A minibinder against a Streptomyces regulatory protein

The starting design is a 64-residue minibinder that lays its first helix across a largely helical surface of a Streptomyces regulatory protein, with its third helix in support. All structures and outcomes come from a prediction model's assessment of the interface, and nothing has been measured in a laboratory.

Target sequence: MTARERRALLDRRPAVTSWRRLLEAARREYSVSTESFEAQFESVFRESLHRLIGFLITAGARRVDAEDAVQMAFVELAHAWDSVTHPVAWVRRVSFRMWTKITARNHLYDLHDDLPESPQSNSSNDLVEKSQVVLFLRRLPPLQQTVMAFAYDGCSPLETAEATGMSTVNVRQNLHRARANLARILTAEGIC

Starting design: MSRAKIIAALLLLLEPAVPSRKKRRKARSIIRDYYENGGDEEKLRKDVAAFLKSLDDDDDDDDD

Predicted starting complex, target first:
Amino acid sequence: MTARERRALLDRRPAVTSWRRLLEAARREYSVSTESFEAQFESVFRESLHRLIGFLITAGARRVDAEDAVQMAFVELAHAWDSVTHPVAWVRRVSFRMWTKITARNHLYDLHDDLPESPQSNSSNDLVEKSQVVLFLRRLPPLQQTVMAFAYDGCSPLETAEATGMSTVNVRQNLHRARANLARILTAEGIC
Amino acid sequence: MSRAKIIAALLLLLEPAVPSRKKRRKARSIIRDYYENGGDEEKLRKDVAAFLKSLDDDDDDDDD
């Protein structure tokens, strides 16, 4: 699959039925996938896809890059399936790392080019709260935005450190600073 | 979007960064009260202001 073809798939709304194409991209054509494997992979995919895209957007990703990173993470999950004990946690960690590699290589010059776009193509339940969360997280310094995105997704400081390569102490320091900044923003929004 | 919903969204975002389990529960209850009790903006503002003051007073307190 060429880079143009991959981008075209990512520019389309991810169809929940596209998980079979991810399995094909993982080059599992030489082993017959069991119905149990396919059912389990589909379950993880359907459970996690939109949450992971939203998670990366809250961490600062553009939607296109988030969709690309999540797709690549699921391809890697299919490769590693037999060795992965906790697939949802694993694919979250890998999707974050894929996204940071994409951003570091291809968007270093353009880091402040795009605001995170509103997630306009998702379910209505996600749109209002996530739009506001993204706007506030963008006002934080990058490391604070990162650790807050993990915390908001339910990750412990230890899980955040493992995914980011930060020390657990550094994660907690950035969480403390992020809390102070968000409290200041909240005060400025007129709660006095 | 209303200012009250902006305040609720900010409190929801801030809550996971609060180290005290007791205070995290308080933040969630403030948000729940707002949505369950007809969207009383003045109560929300009062509760959030008191909550923020409590954060300043108890930063050296217990945490699990």

In binder helix 1, I6, I7, L10, L13 and L14 cover a hydrophobic patch that includes target F136, L137, L182 and L186. Further along, P16 meets target A151 and Y152, and A17 meets M148 and R179. From binder helix 3, V48 and L52 rest on target L186, while R45 hydrogen-bonds to the backbone of G190. Each variant is compared with its parent, the best design up to that point.

L13Y/A17S is predicted to strengthen binding and becomes the parent. Binder L13 lies against target F136, L137 and L182. Tyrosine gives up F136 but reaches T58, M148 and Y152 and hydrogen-bonds to the A149 backbone, pairing a broad nonpolar face with a polar tip. Binder S17 keeps alanine's neighbors and adds a backbone hydrogen bond to target R179. Either change could contribute.

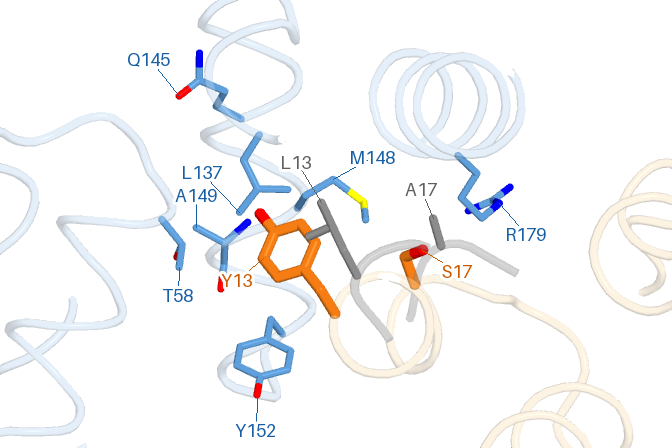
L13Y/A17S with target T58, M148, A149, Y152 and R179, showing old side chains in gray, new ones in orange and target residues in blue. Here and below, any dashes link polar atoms that lie close in one sampled model; only those that persist from model to model count as bonds in the text.

With Y13L/E15S, predicted affinity falls sharply, and the model cannot place the binder with confidence. Binder E15 has no stable target contact to lose, so removal of the tyrosine ring and hydroxyl is the likelier cause, although the pair does not prove it.

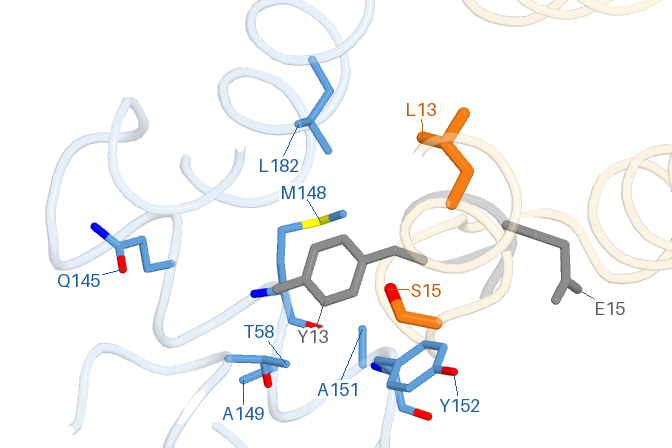
Y13L/E15S overlaid on the parent's pose, near target M148, A149, A151 and Y152.

For I7N/Y13N, the predicted effect is strongly negative, again without a reliable pose. Binder I7 normally touches target L186 and I191. Small, polar asparagine is probably a poor replacement at both of these hydrophobic contacts.

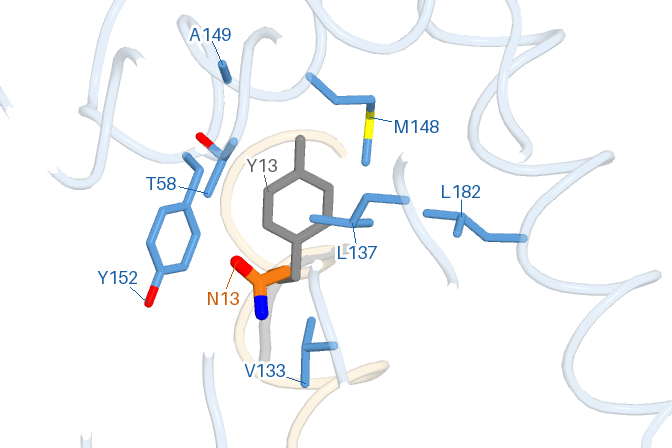
Y13N overlaid on the parent's pose, among target L137, M148, A149 and Y152.

Y13I/R45Q is far inferior by the score. Binder I13 touches target V133, L137 and Y152 but loses T58, M148, L182 and the bond to A149. Position 45 only grazes target I191 before and after, which points to the lost tyrosine as the main cost.

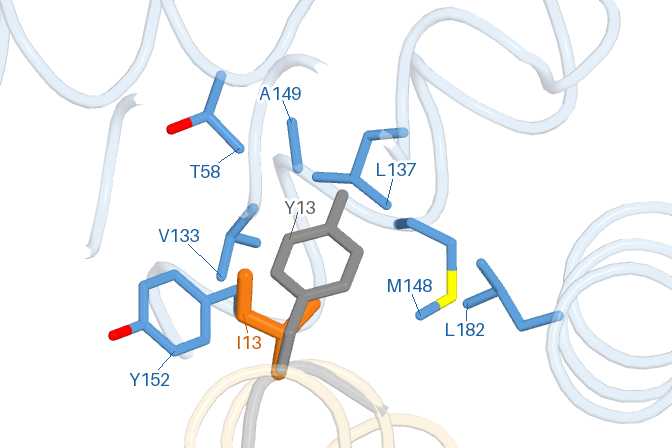
Y13I with target T58, V133, L137, M148, A149 and Y152.

Computed binding goes up with L14M/L52I, and both changes are carried forward. Binder M14 keeps leucine's contacts with target R179 and L182 and adds M148, plausibly because its unbranched, flexible chain reaches farther. I52 meets target A183 and L186 just as leucine does. The contacts suggest methionine as the source of the gain, but it is not tested alone.

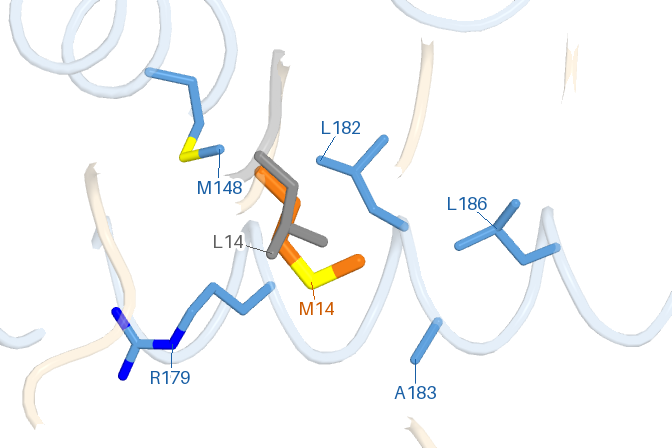
L14M beside target M148, R179 and L182.

P16E is predicted to weaken binding greatly and leaves the placement of the binder uncertain. Binder P16 sits against target Y152. Glutamate replaces that compact, nonpolar ring with a charged chain and frees the backbone, so both packing and local shape may suffer.

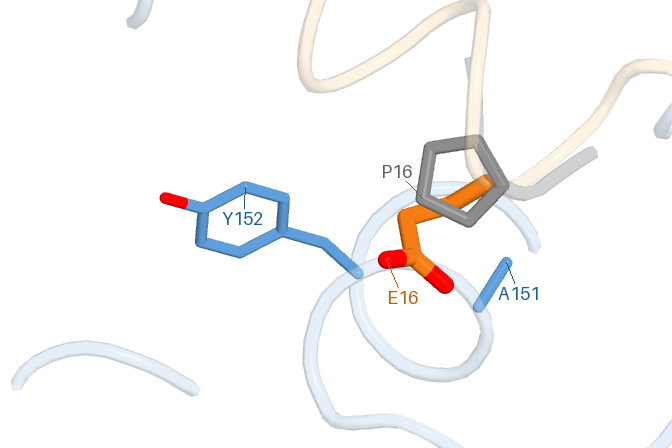
P16E next to target A151 and Y152.

With Y13W/M14F, computed binding drops steeply, and no dependable pose emerges. Both binder side chains remain hydrophobic but grow bulkier, and tryptophan lacks the hydroxyl that tyrosine can offer the target A149 backbone. Crowding around target M148 and L182 is a possible explanation.

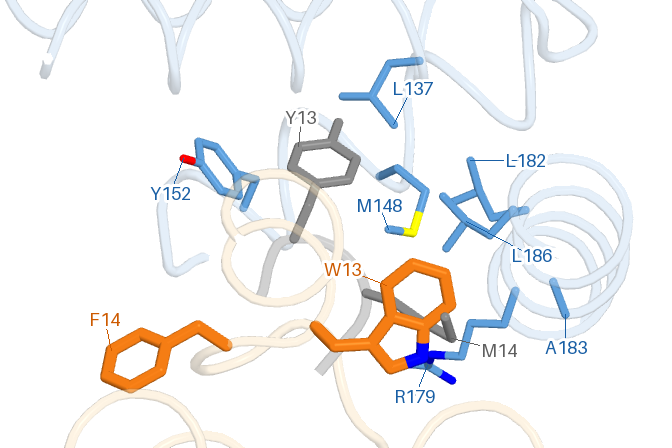
Y13W/M14F among target L137, M148, Y152, R179 and L182.

Y13L alone has a large negative predicted effect. Binder L13 still touches target L137, M148, Y152 and L182 and adds V133, but the hydrogen bond to A149 disappears. Touching the same hydrophobic residues appears to be no substitute for tyrosine's ring and polar anchor.

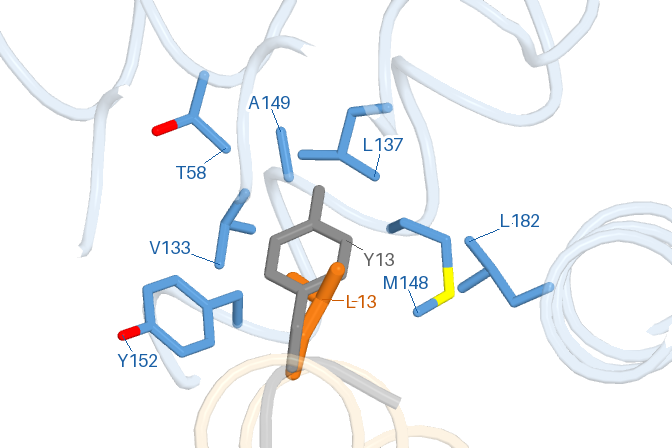
Y13L with target V133, L137, M148, A149, Y152 and L182.

M14K/P16S lowers predicted affinity markedly, and the binder adopts a different pose. Binder K14 holds none of methionine's contacts, perhaps because its positive charge is unwelcome beside target R179 and the nonpolar M148 and L182. S16 touches target M148 in place of Y152. The two effects cannot be separated.

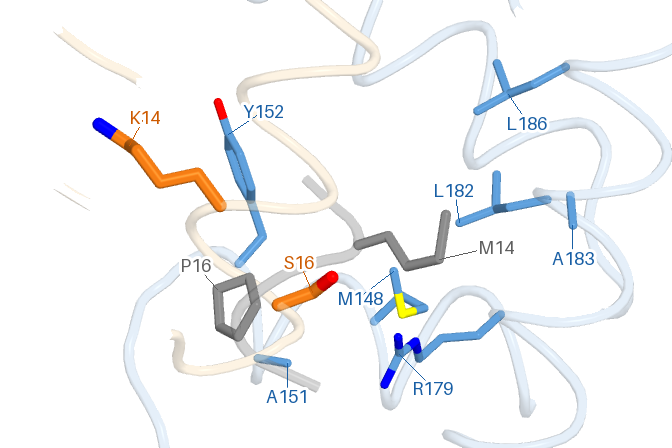
M14K/P16S near target M148, Y152, R179 and L182.

L12E is superior by the score and becomes the new parent. Binder residue 12 only brushes target Y152 as either leucine or glutamate. Elsewhere, binder V48 gains a contact with target L186, and Y13 loses one with L182. These small shifts do not explain the gain, though a charged side chain may suit an edge position better than an exposed leucine.

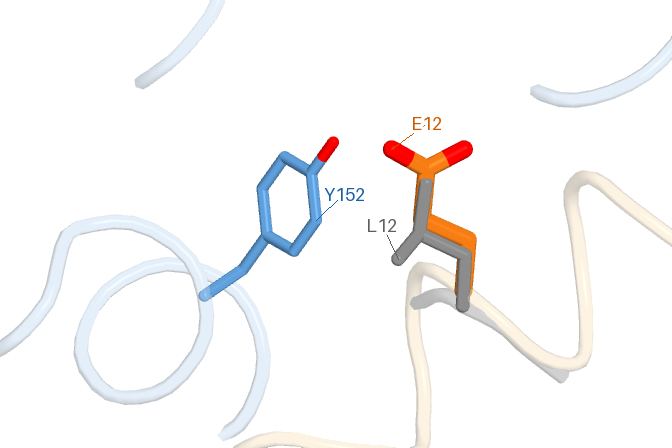
L12E beside target Y152.

For L10Y/S17T, predicted affinity falls, and the pose shifts. Binder L10 lies against target F136 and L186, whereas tyrosine leaves F136 and meets L182, A183 and L186. T17 keeps serine's interactions and adds target L175. Binder I6 also loses F136 and I7 loses L186, suggesting that the larger ring displaces helix 1.

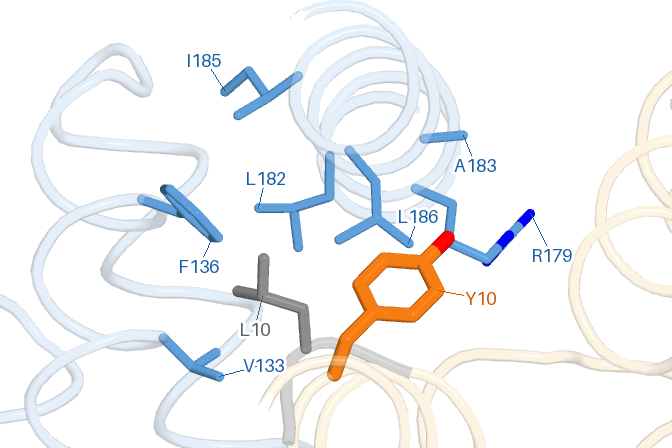
L10Y with target F136, L182, A183 and L186.

D59E/D63Q leaves computed binding essentially unchanged, and the parent stays. Binder residue 59 loses a glancing contact with target H176, and residue 63 gains one with R172. A few helix 3 contacts also lapse without evident cost. The acidic tail seems peripheral to the interface.

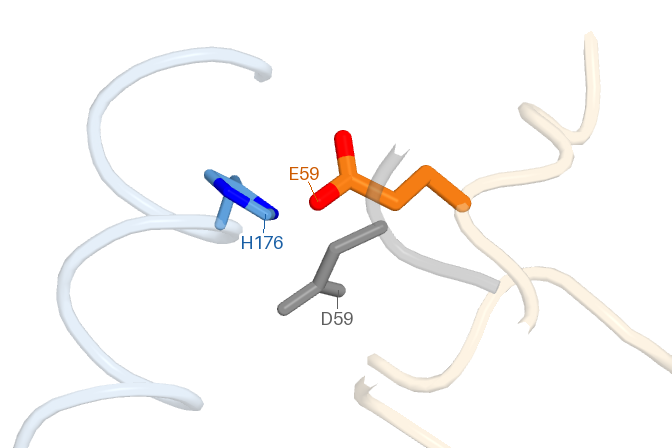
D59E near target H176.

L10W/P19I is predicted to weaken binding severely, with no trustworthy placement of the binder. Tryptophan may be too large for leucine's place against target F136 and L186, in keeping with the shift seen with tyrosine. However, the loop proline that rests on target R179 is removed at the same time.

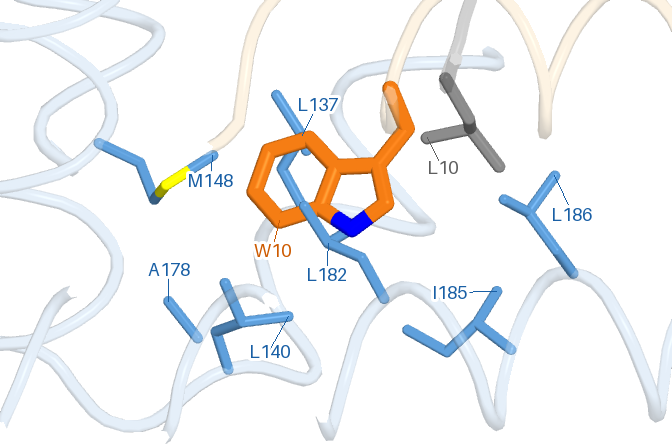
L10W overlaid on the parent's pose, among target L137, M148, L182, I185 and L186.

R3L/M14Y is much inferior by the score, and its pose is also unresolved. Leucine cannot reproduce the hydrogen bond from binder R3 to the target E189 backbone. Position 14 again receives a rigid aromatic ring, which may not fit where methionine bends among target M148, R179 and L182. Either change could be responsible.

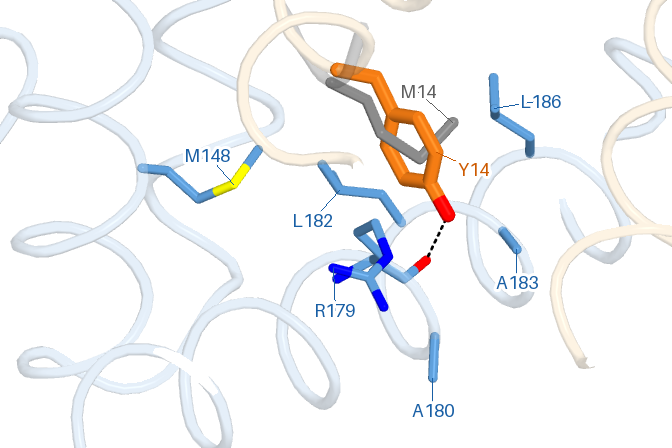
M14Y with target M148, R179, L182 and A183.

Computed binding goes far down with Y13L/P16T. Binder L13 gains target V133 and L182 but loses T58 and the bond to A149. T16 keeps target Y152 and adds A151, while binder M14 and P19 both lose R179. The new contacts apparently fail to compensate, although threonine's own effect is unclear.

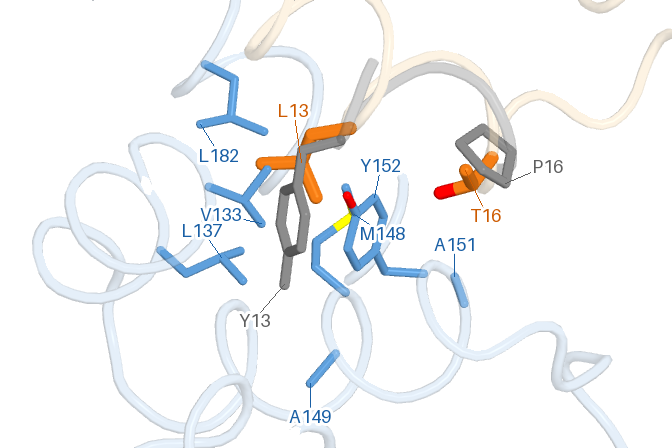
Y13L/P16T with target L137, M148, A149, A151 and Y152.

R45K has a neutral predicted effect and is not kept. Binder R45 hydrogen-bonds to the target G190 backbone, whereas lysine merely skims G190 and I191. This bond at the rim therefore seems dispensable.

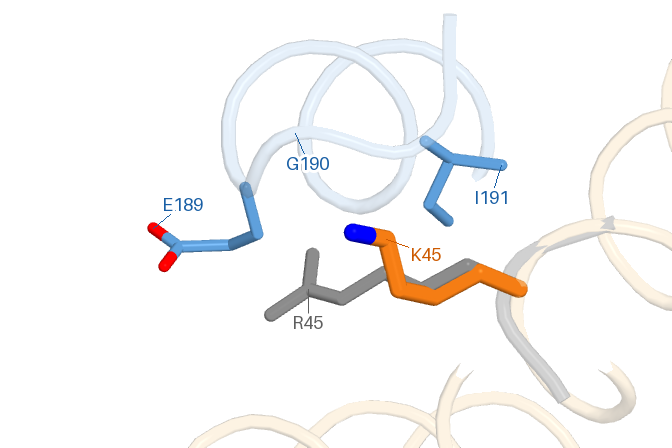
R45K beside target E189, G190 and I191.

Y13L, now in the parent carrying E12, is again predicted to weaken binding, clearly but less steeply than before. Leucine retains target L137 and Y152 while losing T58, M148 and the A149 hydrogen bond. The preference for tyrosine thus holds in both backgrounds.

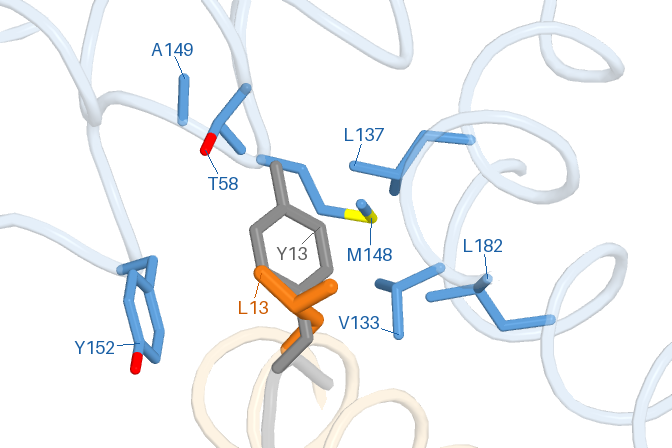
Y13L with target T58, L137, M148, A149 and Y152.

The predicted effect of I7L/Y13F is negative. Binder F13 keeps all of tyrosine's packing partners and adds target L182, but has no hydroxyl to bond to A149. L7 keeps target L186 and extends to I191 and C192. The result suggests that the hydroxyl matters beyond the ring, though I7L and a lost bond from binder R45 to target G190 cloud the comparison.

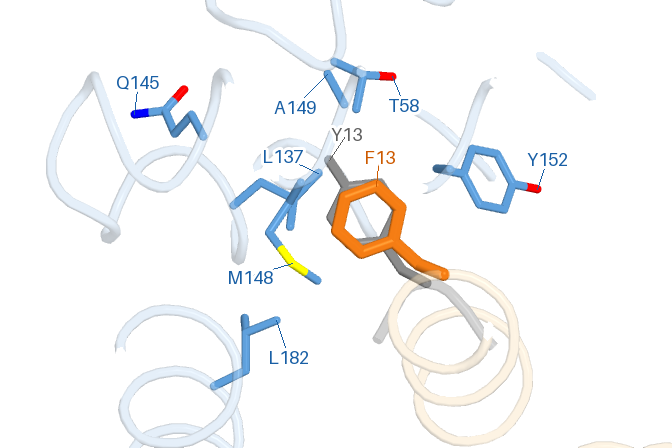
Y13F among target T58, L137, M148, A149 and Y152.

The best design overall carries L12E/L13Y/L14M/A17S/L52I. It is far superior to the starting design by the score, and its interface is modelled with confidence.

Final design: MSRAKIIAALLEYMEPSVPSRKKRRKARSIIRDYYENGGDEEKLRKDVAAFIKSLDDDDDDDDD

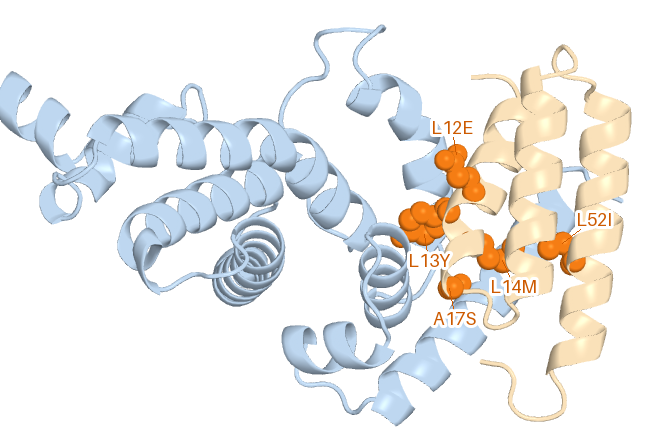
The final complex, with the target in pale blue, the binder in pale orange and side chains that differ from the start as orange spheres.

The predictions favor a binder helix with tyrosine at position 13, packed among target T58, L137, M148 and Y152 and hydrogen-bonded to the A149 backbone. They also favor proline at 16 against target Y152 and glutamate over leucine at the edge position 12. On the evidence of paired changes, binder position 14 suits a flexible, nonpolar methionine beside target M148, R179 and L182, position 10 suits leucine against F136 and L186, and position 17 accommodates a small serine beside R179. Aliphatic side chains at binder 7, 48 and 52 complete the cover over target L186, while position 45 and the tail tolerate conservative changes. The predictions argue against replacing Y13, placing aromatic rings at 10 or 14, or introducing lysine at 14 or glutamate at 16.